Nanobody edits against bacterial ribonuclease VapC

The nanobody covered a mostly helical surface of the bacterial ribonuclease VapC, where a hydrophobic patch lay among acidic residues and a few arginines.

Target sequence: MSAEPWFVDTNVLVYIFDDDSPRKQKVARELLDEEADRIVLSTQVLSEFYVTVTRKLARPLSTDRAIEALDALCDLPIHTLGTEVVRLAVRRSARSQVSYWDALIIETALAAGATVLLTEDLQDGQKFGDLRVANPLLGRPT

Starting nanobody: QVQLVESGGGLVQAGGSLRLSCAASGSIRHFFGLGWYRQAPGKQRELVAAIHIDLDIEYADSVKGRFTLSRDNAKNTVYLQMNSLKPEDTAVYYCNVRRRGRYWGQGTQVTVSS

Backbone model:
């Protein structure tokens, strides 16, 4: 990694493909266009991405277009979730107020070596060790 | 690293056509963005046409209906067909590929005379 990595959560990633949210789409597309060398994803994010863009968007992608996008995203560093990340997430959620799914994203981002977690679902500016949460829809992270 | 070489620019009269080509040194099948930008003297570089990661094609409003972006994955080449050219289309045209890195060609001059 030549720059400090930014872990991108599924909810931010899928805005790239959301024609019904054009302001958020523009922000997410600019993030990908301008900061790709920092972006890290995970196997869970890729799985959730596929389901979301083919089934949950108001104007879903065709399977062929979703496969093309997925294959392109695989050029980014992809953290494979192992059992240790799951175990850490379970313990974090048990001892704190974050949900299991939020704890999993946090622990995955930490394991991937990211210094920023880009998401809409956690509190902007919140810190978990060396990891800082940033909502890119509120402003471009630094 | 992907190397990009543009060709097909030149001098053309208004109303004419040109076809720009961009030969890539490697595969252009997978990308975050793929297309053409241009820069006129004294202006900032602007989008002309791009294929997005989901294969959606965006055109600048000023070129819609006149320019067509296409590609040939087997030849690792992207094309810009420019019809009904106007003097305001005069610019250096740059091929661009976005992946983890951003790759630009050296540019090809298009000059449209009245």
């Amino acid at each position: 990694m030549s720059a400090e990595p930014w872990f991108v959560d599924t909810n931010v990633l899928v805005y790239i493909f959301d024609d019904d949210s054009p302001r958020k789409q523009k922000v997410a597309r600019e993030l990908l266009d301008e900061e790709a060398d920092r972006i890290v994803l995970s196997t869970q994010v890729l799985s959730e991405f596929y389901v979301t863009v083919t089934r949950k968007l108001a104007r879903p992608l065709s399977t062929d277009r979703a496969i093309e996008a997925l294959d392109a995203l695989c050029d980014l560093p992809i953290h494979t979730l192992g059992t240790e990340v799951v175990r850490l997430a379970v313990r974090r959620s048990a001892r704190s107020q974050v949900s299991y799914w939020d704890a999993l994203i946090i622990e995955t981002a930490l394991a991937a070596g990211a210094t920023v977690l880009l998401t809409e679902d956690l509190q902007d500016g919140q810190k978990f060790g060396d990891l800082r949460v940033a909502n890119p829809l509120l402003g471009r992270p630094t | 690293q992907v190397q990009l070489v543009e060709s097909g620019g030149g001098l053309v009269q208004a109303g004419g056509s040109l076809r720009l080509s961009c030969a890539a040194s490697g595969s252009i099948r997978h990308f975050f963005g793929l297309g053409w930008y241009r820069q006129a003297p004294g202006k900032q570089r602007e989008l002309v046409a791009a294929i997005h990661i989901d294969l959606d094609i965006e055109y600048a409003d000023s070129v819609k209906g006149r320019f067509t972006l296409s590609r040939d994955n087997a030849k690792n080449t992207v094309y810009l067909q420019m019809n009904s050219l106007k003097p305001e289309d005069t610019a250096v045209y740059y091929c661009n590929v976005r992946r983890r890195g951003r790759y630009w060609g050296q540019g090809t001059q298009v000059t449209v005379s009245s």

Structures and outcomes were computed rather than measured, with each binding change reflecting how a predictive model rated the variant's interface. Numbering ran sequentially along each chain, not by an antibody scheme. Every edit was made on the incumbent, the best nanobody so far.

1. The edit p.Ile53Asn replaced a CDR2 residue that rested against target Phe17, Leu32, Ala69, Ala72 and Leu73. Predicted affinity decreased sharply. No reliable pose emerged, probably because a polar amide was a poor partner for this hydrophobic patch.

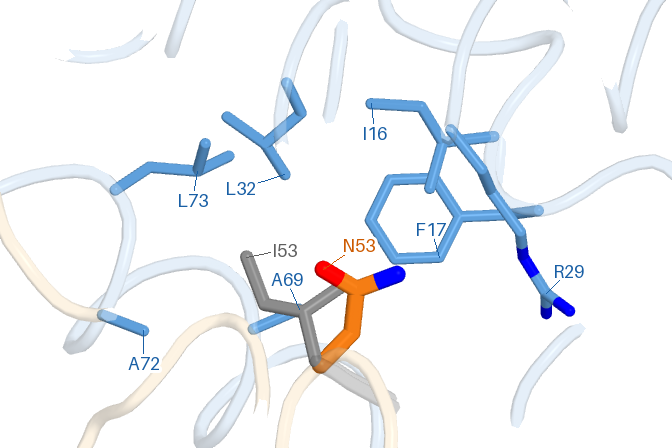
The edit p.Ile53Asn by target Phe17, Leu32 and Leu73, with the old side chain gray, the new orange and target residues blue. Throughout, dashed lines are the polar contacts of just the one model drawn; the text counts only contacts that most of the models share.

2. This variant combined p.Asp54His in CDR2 with p.Arg102Phe in CDR3. Asp54 had touched target Phe17 and paired with target Arg29; Arg102 had hydrogen-bonded to the target Asp33 backbone. The pair was computed to be unfavorable. His54 reached target Ile16, Phe17, Arg29 and Arg65, but Phe102 found no steady partner, a loss that may have outweighed those gains.

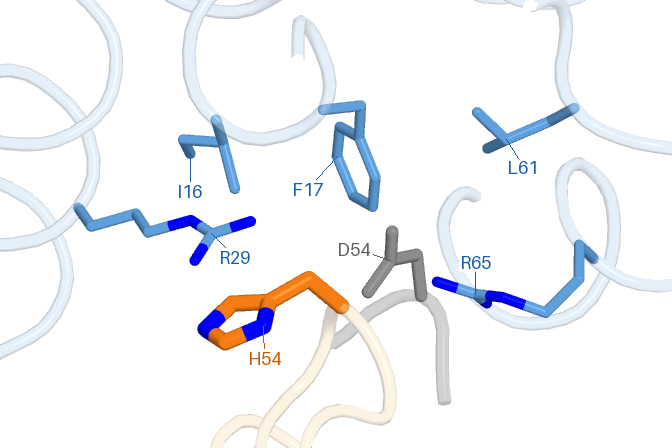
The edit p.Asp54His near target Ile16, Phe17, Arg29 and Arg65.

3. The edits p.Asp54Glu, p.Leu55Glu and p.Arg102Lys changed the same two residues plus Leu55, which lay against target Glu68. They were predicted to weaken binding greatly. No dependable pose remained; repulsion between Glu55 and target Glu68 was one possible cause.

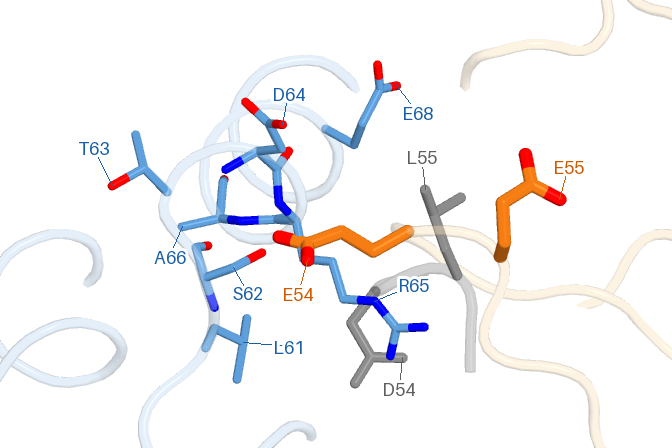
The edits p.Asp54Glu and p.Leu55Glu with target Arg65 and Glu68.

4. Alone, p.Asp54Asn neutralized the residue that touched target Phe17 and formed a salt bridge with target Arg29. Predicted affinity increased, and this variant replaced the starting design as incumbent. Asn54 contacted target Ile16 and Phe17 and hydrogen-bonded to the Ile16 backbone, while binder Arg99 gained a salt bridge to target Asp75. An amide, able to donate hydrogen bonds and cheaper to bury than a carboxylate, probably suited the patch's edge.

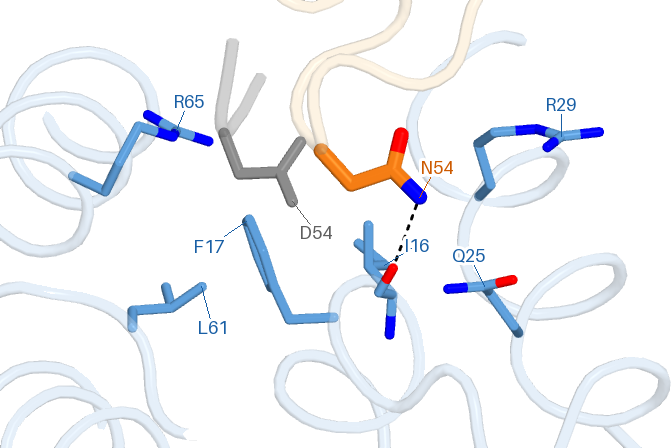
The edit p.Asp54Asn near target Ile16, Phe17 and Arg29.

5. In CDR1, p.His30Met removed a ring that hydrogen-bonded to target Asp71 and touched target Ala72. The variant was far inferior by the score. The pose shifted, placing Met30 on target Asp75 and Leu76 and drawing binder Ile53 off target Phe17 and Ala72. The histidine had probably helped hold the loops in register.

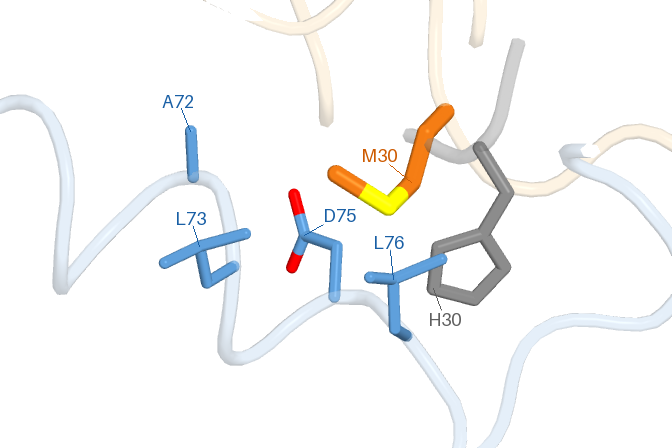
The edit p.His30Met with target Ala72, Asp75 and Leu76.

6. Next, p.His30Lys and p.Ile53Gln replaced the partner of target Asp71 and the isoleucine on the hydrophobic patch. Predicted affinity decreased steeply. The nanobody could not be placed reliably, consistent with the earlier single edits at both positions.

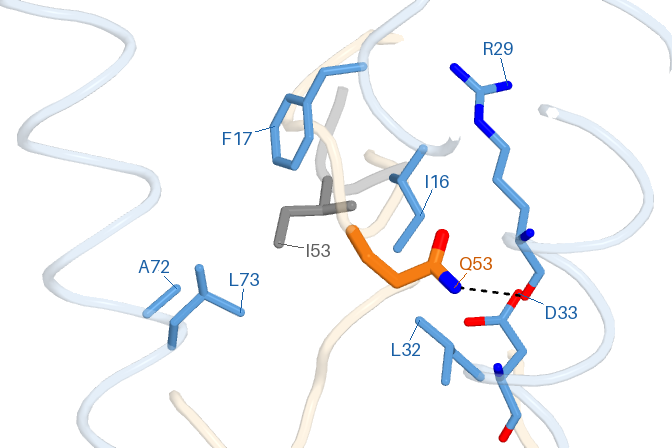
The edit p.Ile53Gln by target Phe17, Leu32 and Leu73.

7. In CDR3, p.Arg99Lys and p.Arg100Ile altered a salt bridge to target Asp75 and a contact with target Pro77, respectively. Predicted affinity was essentially unchanged, and the incumbent stayed. Lys99 only grazed the target, but Ile100 met target Asp37, Asp75 and Leu76, and binder Arg98 paired with target Asp37. Gains and losses may have cancelled.

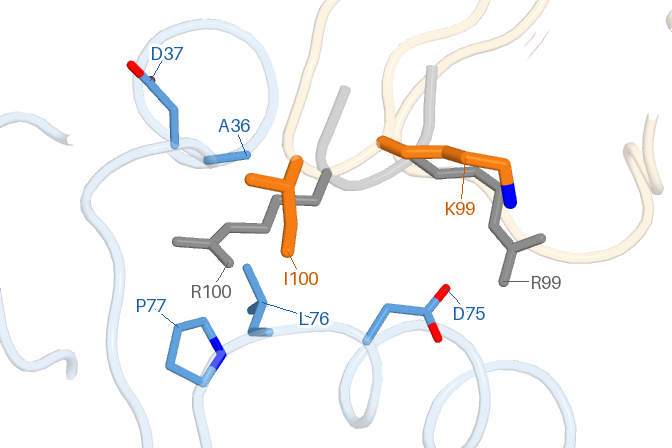
The edits p.Arg99Lys and p.Arg100Ile near target Asp37, Asp75 and Leu76.

8. This variant carried p.Phe32Pro, p.Glu58Gln and p.Arg100Leu. In CDR1, Phe32 had covered target Leu32, Ala36, Ala72 and Leu76; Glu58 had brushed target Arg29, and Arg100 had touched target Pro77. The set was computed to be highly unfavorable. In a shifted pose, Pro32 met only target Asp75, and the other new residues made little or no contact. Losing the aromatic ring or constraining the loop plausibly contributed.

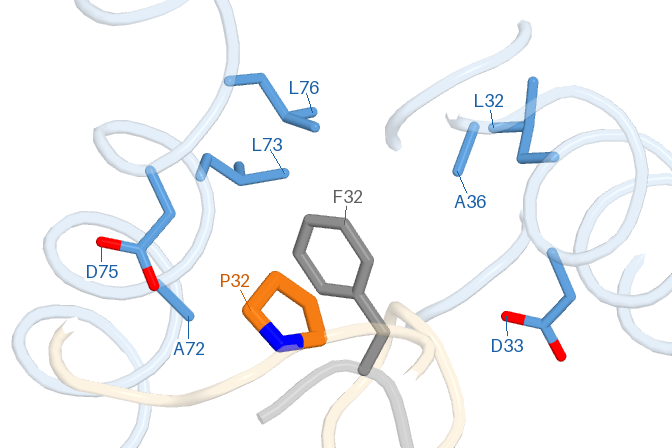
The edit p.Phe32Pro with target Leu32, Ala36, Asp75 and Leu76.

9. The edits p.Ile53Val and p.Asn54Phe shortened the side chain on the hydrophobic patch and removed the amide bonded to target Ile16. They were predicted to weaken binding severely. No trustworthy pose resulted. Valine may have underfilled the patch, or phenylalanine crowded its edge.

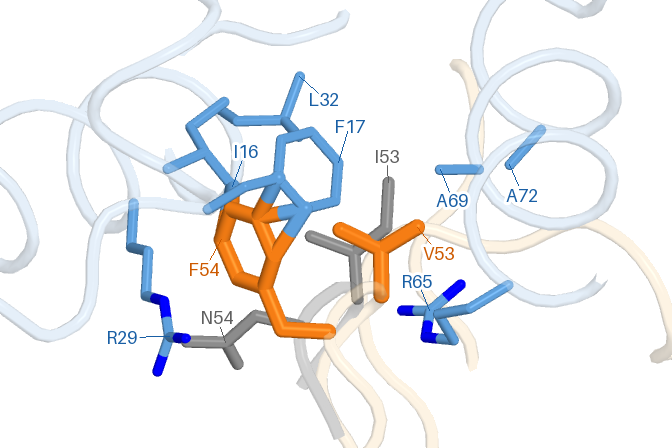
The edits p.Ile53Val and p.Asn54Phe by target Ile16, Phe17 and Leu32.

10. Together, p.Phe32Leu, p.Gly33Lys and p.Arg100Lys changed the ring spanning target Leu32 and Leu76, a CDR1 glycine without steady contacts, and the arginine on target Pro77. The variant was superior by the score and became the incumbent. Lys33 formed a salt bridge with target Asp33, while Lys100 hydrogen-bonded to the target Asp37 backbone and touched target Leu76 and Pro77. Binder Asp56 and Arg98 gained salt bridges to target Arg29 and Asp37, respectively. These polar gains probably offset the reduced reach of binder Leu32, which touched only target Leu32.

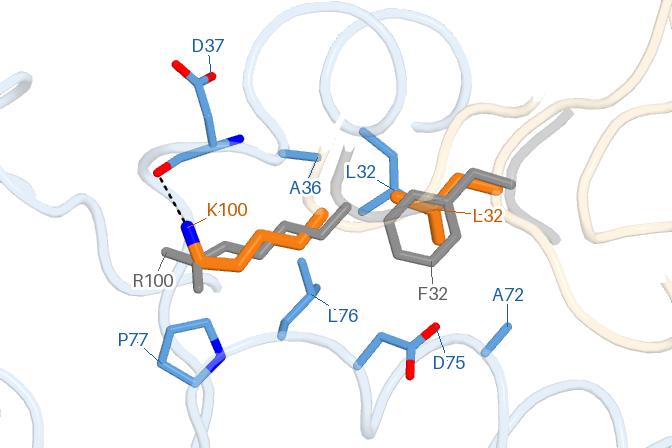
The edits p.Phe32Leu and p.Arg100Lys with target Leu32, Asp37 and Leu76.

11. The edits p.Leu32Phe and p.Lys100Ala replaced the leucine on target Leu32 and the lysine contacting target Asp37, Leu76 and Pro77. They were predicted to strengthen binding, and both were carried forward. Phe32 spread across target Leu32, Ala36, Ala72, Leu73 and Leu76. Ala100 sat against target Asp75 and Leu76, with a backbone hydrogen bond to the former. Fuller hydrophobic coverage was a likely reason, although neither edit was tested alone.

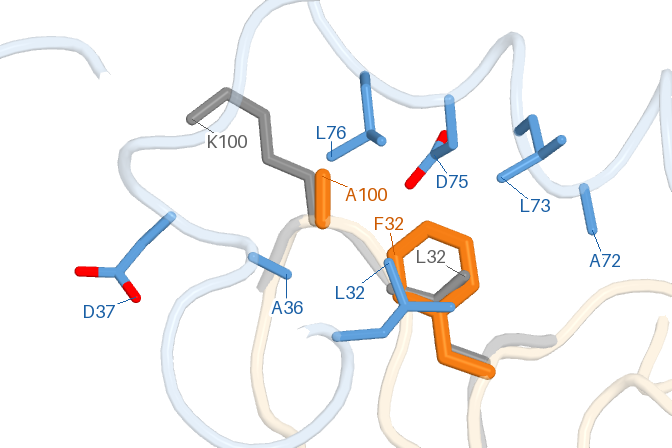
The edits p.Leu32Phe and p.Lys100Ala near target Leu32, Asp75 and Leu76.

12. This variant introduced p.Arg29Gly, p.Phe32Leu and p.Ile53Arg. Binder Arg29 had paired with target Glu68, while Phe32 and Ile53 had shared the hydrophobic patch. Predicted affinity decreased greatly. No credible pose was found, perhaps because a charge was placed on the patch just as neighboring supports were removed.

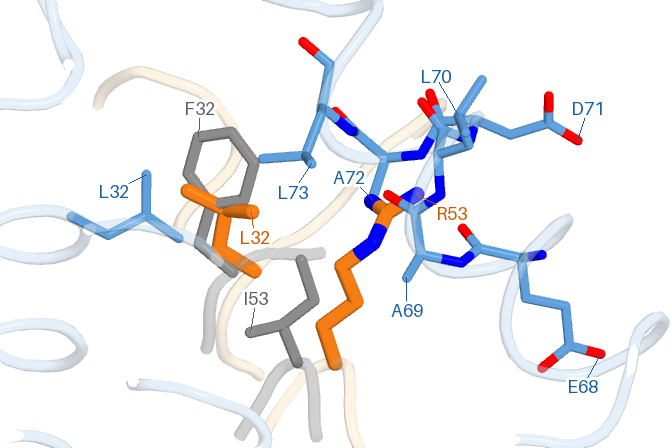
The edits p.Ile53Arg and p.Phe32Leu by target Leu32, Ala72 and Leu73.

13. The edits p.Phe32Leu, p.Leu55Asp and p.Arg102Asn replaced the ring on the patch, a leucine now lying against target Arg65, and an arginine paired with target Asp33. The variant was inferior by the score. Asp55 formed a salt bridge with target Arg65, but binder Leu32 again reached only target Leu32, Asn102 had no steady contact, and binder Lys33 lost its salt bridge. The new ion pair apparently could not compensate.

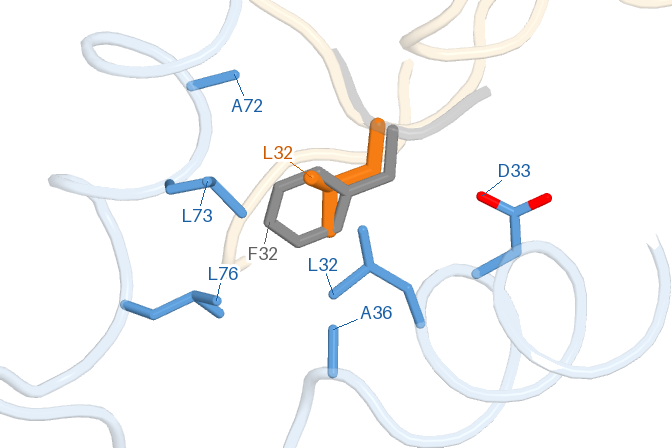
The edit p.Phe32Leu with target Leu32, Ala36, Leu73 and Leu76.

14. Next, p.Ile53Met, p.Asn54Gly and p.Arg99Glu changed residues that engaged the hydrophobic patch, the target Ile16 backbone and target Asp75, respectively. The combination was computed to be strongly unfavorable. Met53 stayed on the patch but missed target Leu32 and Ala72, Gly54 lacked the hydrogen bond, and Glu99 sat near target Asp75. Poorer packing and like-charge repulsion may both have mattered.

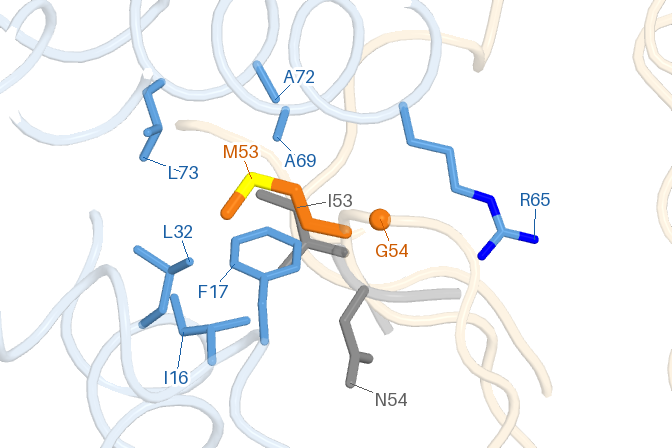
The edits p.Ile53Met and p.Asn54Gly near target Ile16, Phe17 and Leu73.

15. The edits p.Phe32Arg and p.Arg102Tyr exchanged the ring on the patch for a cation, and a partner of target Asp33 for an aromatic residue. They were predicted to weaken binding sharply. Arg32 retained only target Leu76, and Tyr102 merely skimmed target Ala36 and Asp37. Each new side chain seemed chemically mismatched to its surroundings.

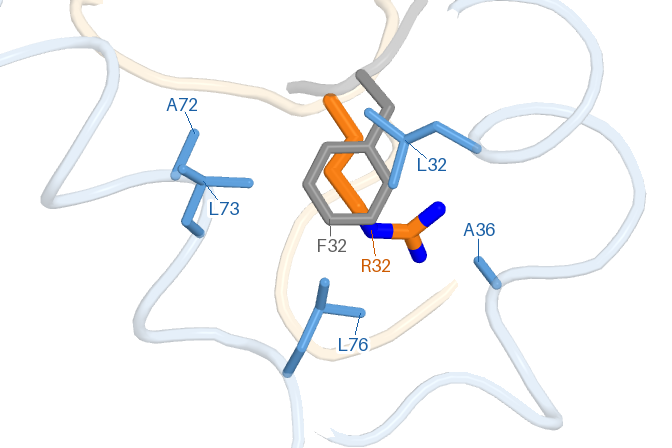
The edit p.Phe32Arg by target Leu32, Ala72 and Leu76.

16. In CDR2, p.Asp56Gln neutralized a residue that paired with target Arg29 but lay near the like charge of target Asp19. The edit was computed to be roughly neutral and was not kept. Gln56 hydrogen-bonded to target Asp19, Gln25 and Arg29, which, with the relieved repulsion, probably balanced the lost salt bridge.

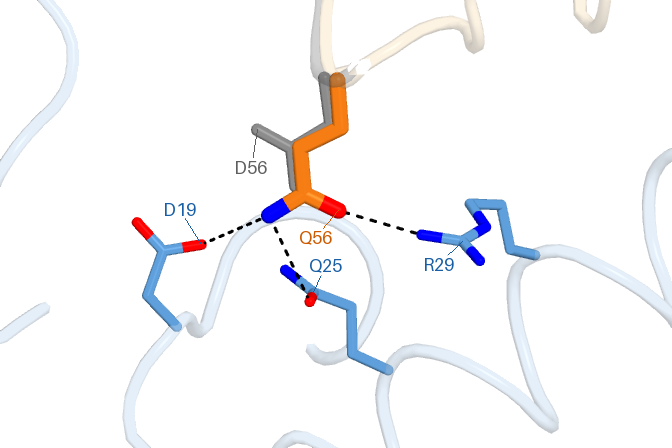
The edit p.Asp56Gln with target Asp19, Gln25 and Arg29.

The best design was variant 11, which differed from the start by p.Gly33Lys, p.Asp54Asn and p.Arg100Ala. It was far superior to the start by the score, and its interface was predicted with confidence.

Final nanobody: QVQLVESGGGLVQAGGSLRLSCAASGSIRHFFKLGWYRQAPGKQRELVAAIHINLDIEYADSVKGRFTLSRDNAKNTVYLQMNSLKPEDTAVYYCNVRRAGRYWGQGTQVTVSS

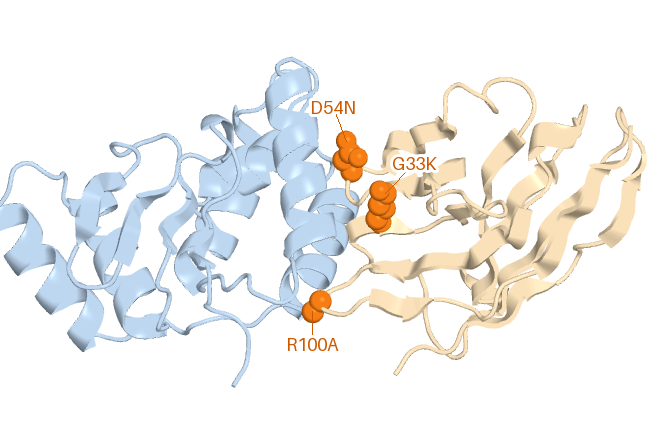
The final complex, with the target pale blue, the binder pale orange and side chains differing from the start as orange spheres.

Overall, the predictions favored a hydrophobic center, with binder Phe32 and Ile53 covering the patch around target Phe17, Leu32, Ala72, Leu73 and Leu76. Every variant that replaced Ile53 fared far worse, although only asparagine was tested alone. Leucine at binder position 32 appeared in one improved variant but covered less than phenylalanine. Beside this center, single edits supported hydrogen-bonding residues: His30 near target Asp71, and neutral Asn54 at the target Ile16 backbone.

Around the acidic rim, the predictions favored basic side chains, on weaker evidence from contacts and combined edits. Binder Lys33 and Arg102 faced target Asp33, while binder Arg29, Arg98 and Arg99 faced target Glu68, Asp37 and Asp75, respectively. Binder position 100 needed no charge, and position 56 accepted aspartate or glutamine. The predictions argued against polar or charged residues on the patch, proline at binder position 32, and new acids facing the target's own.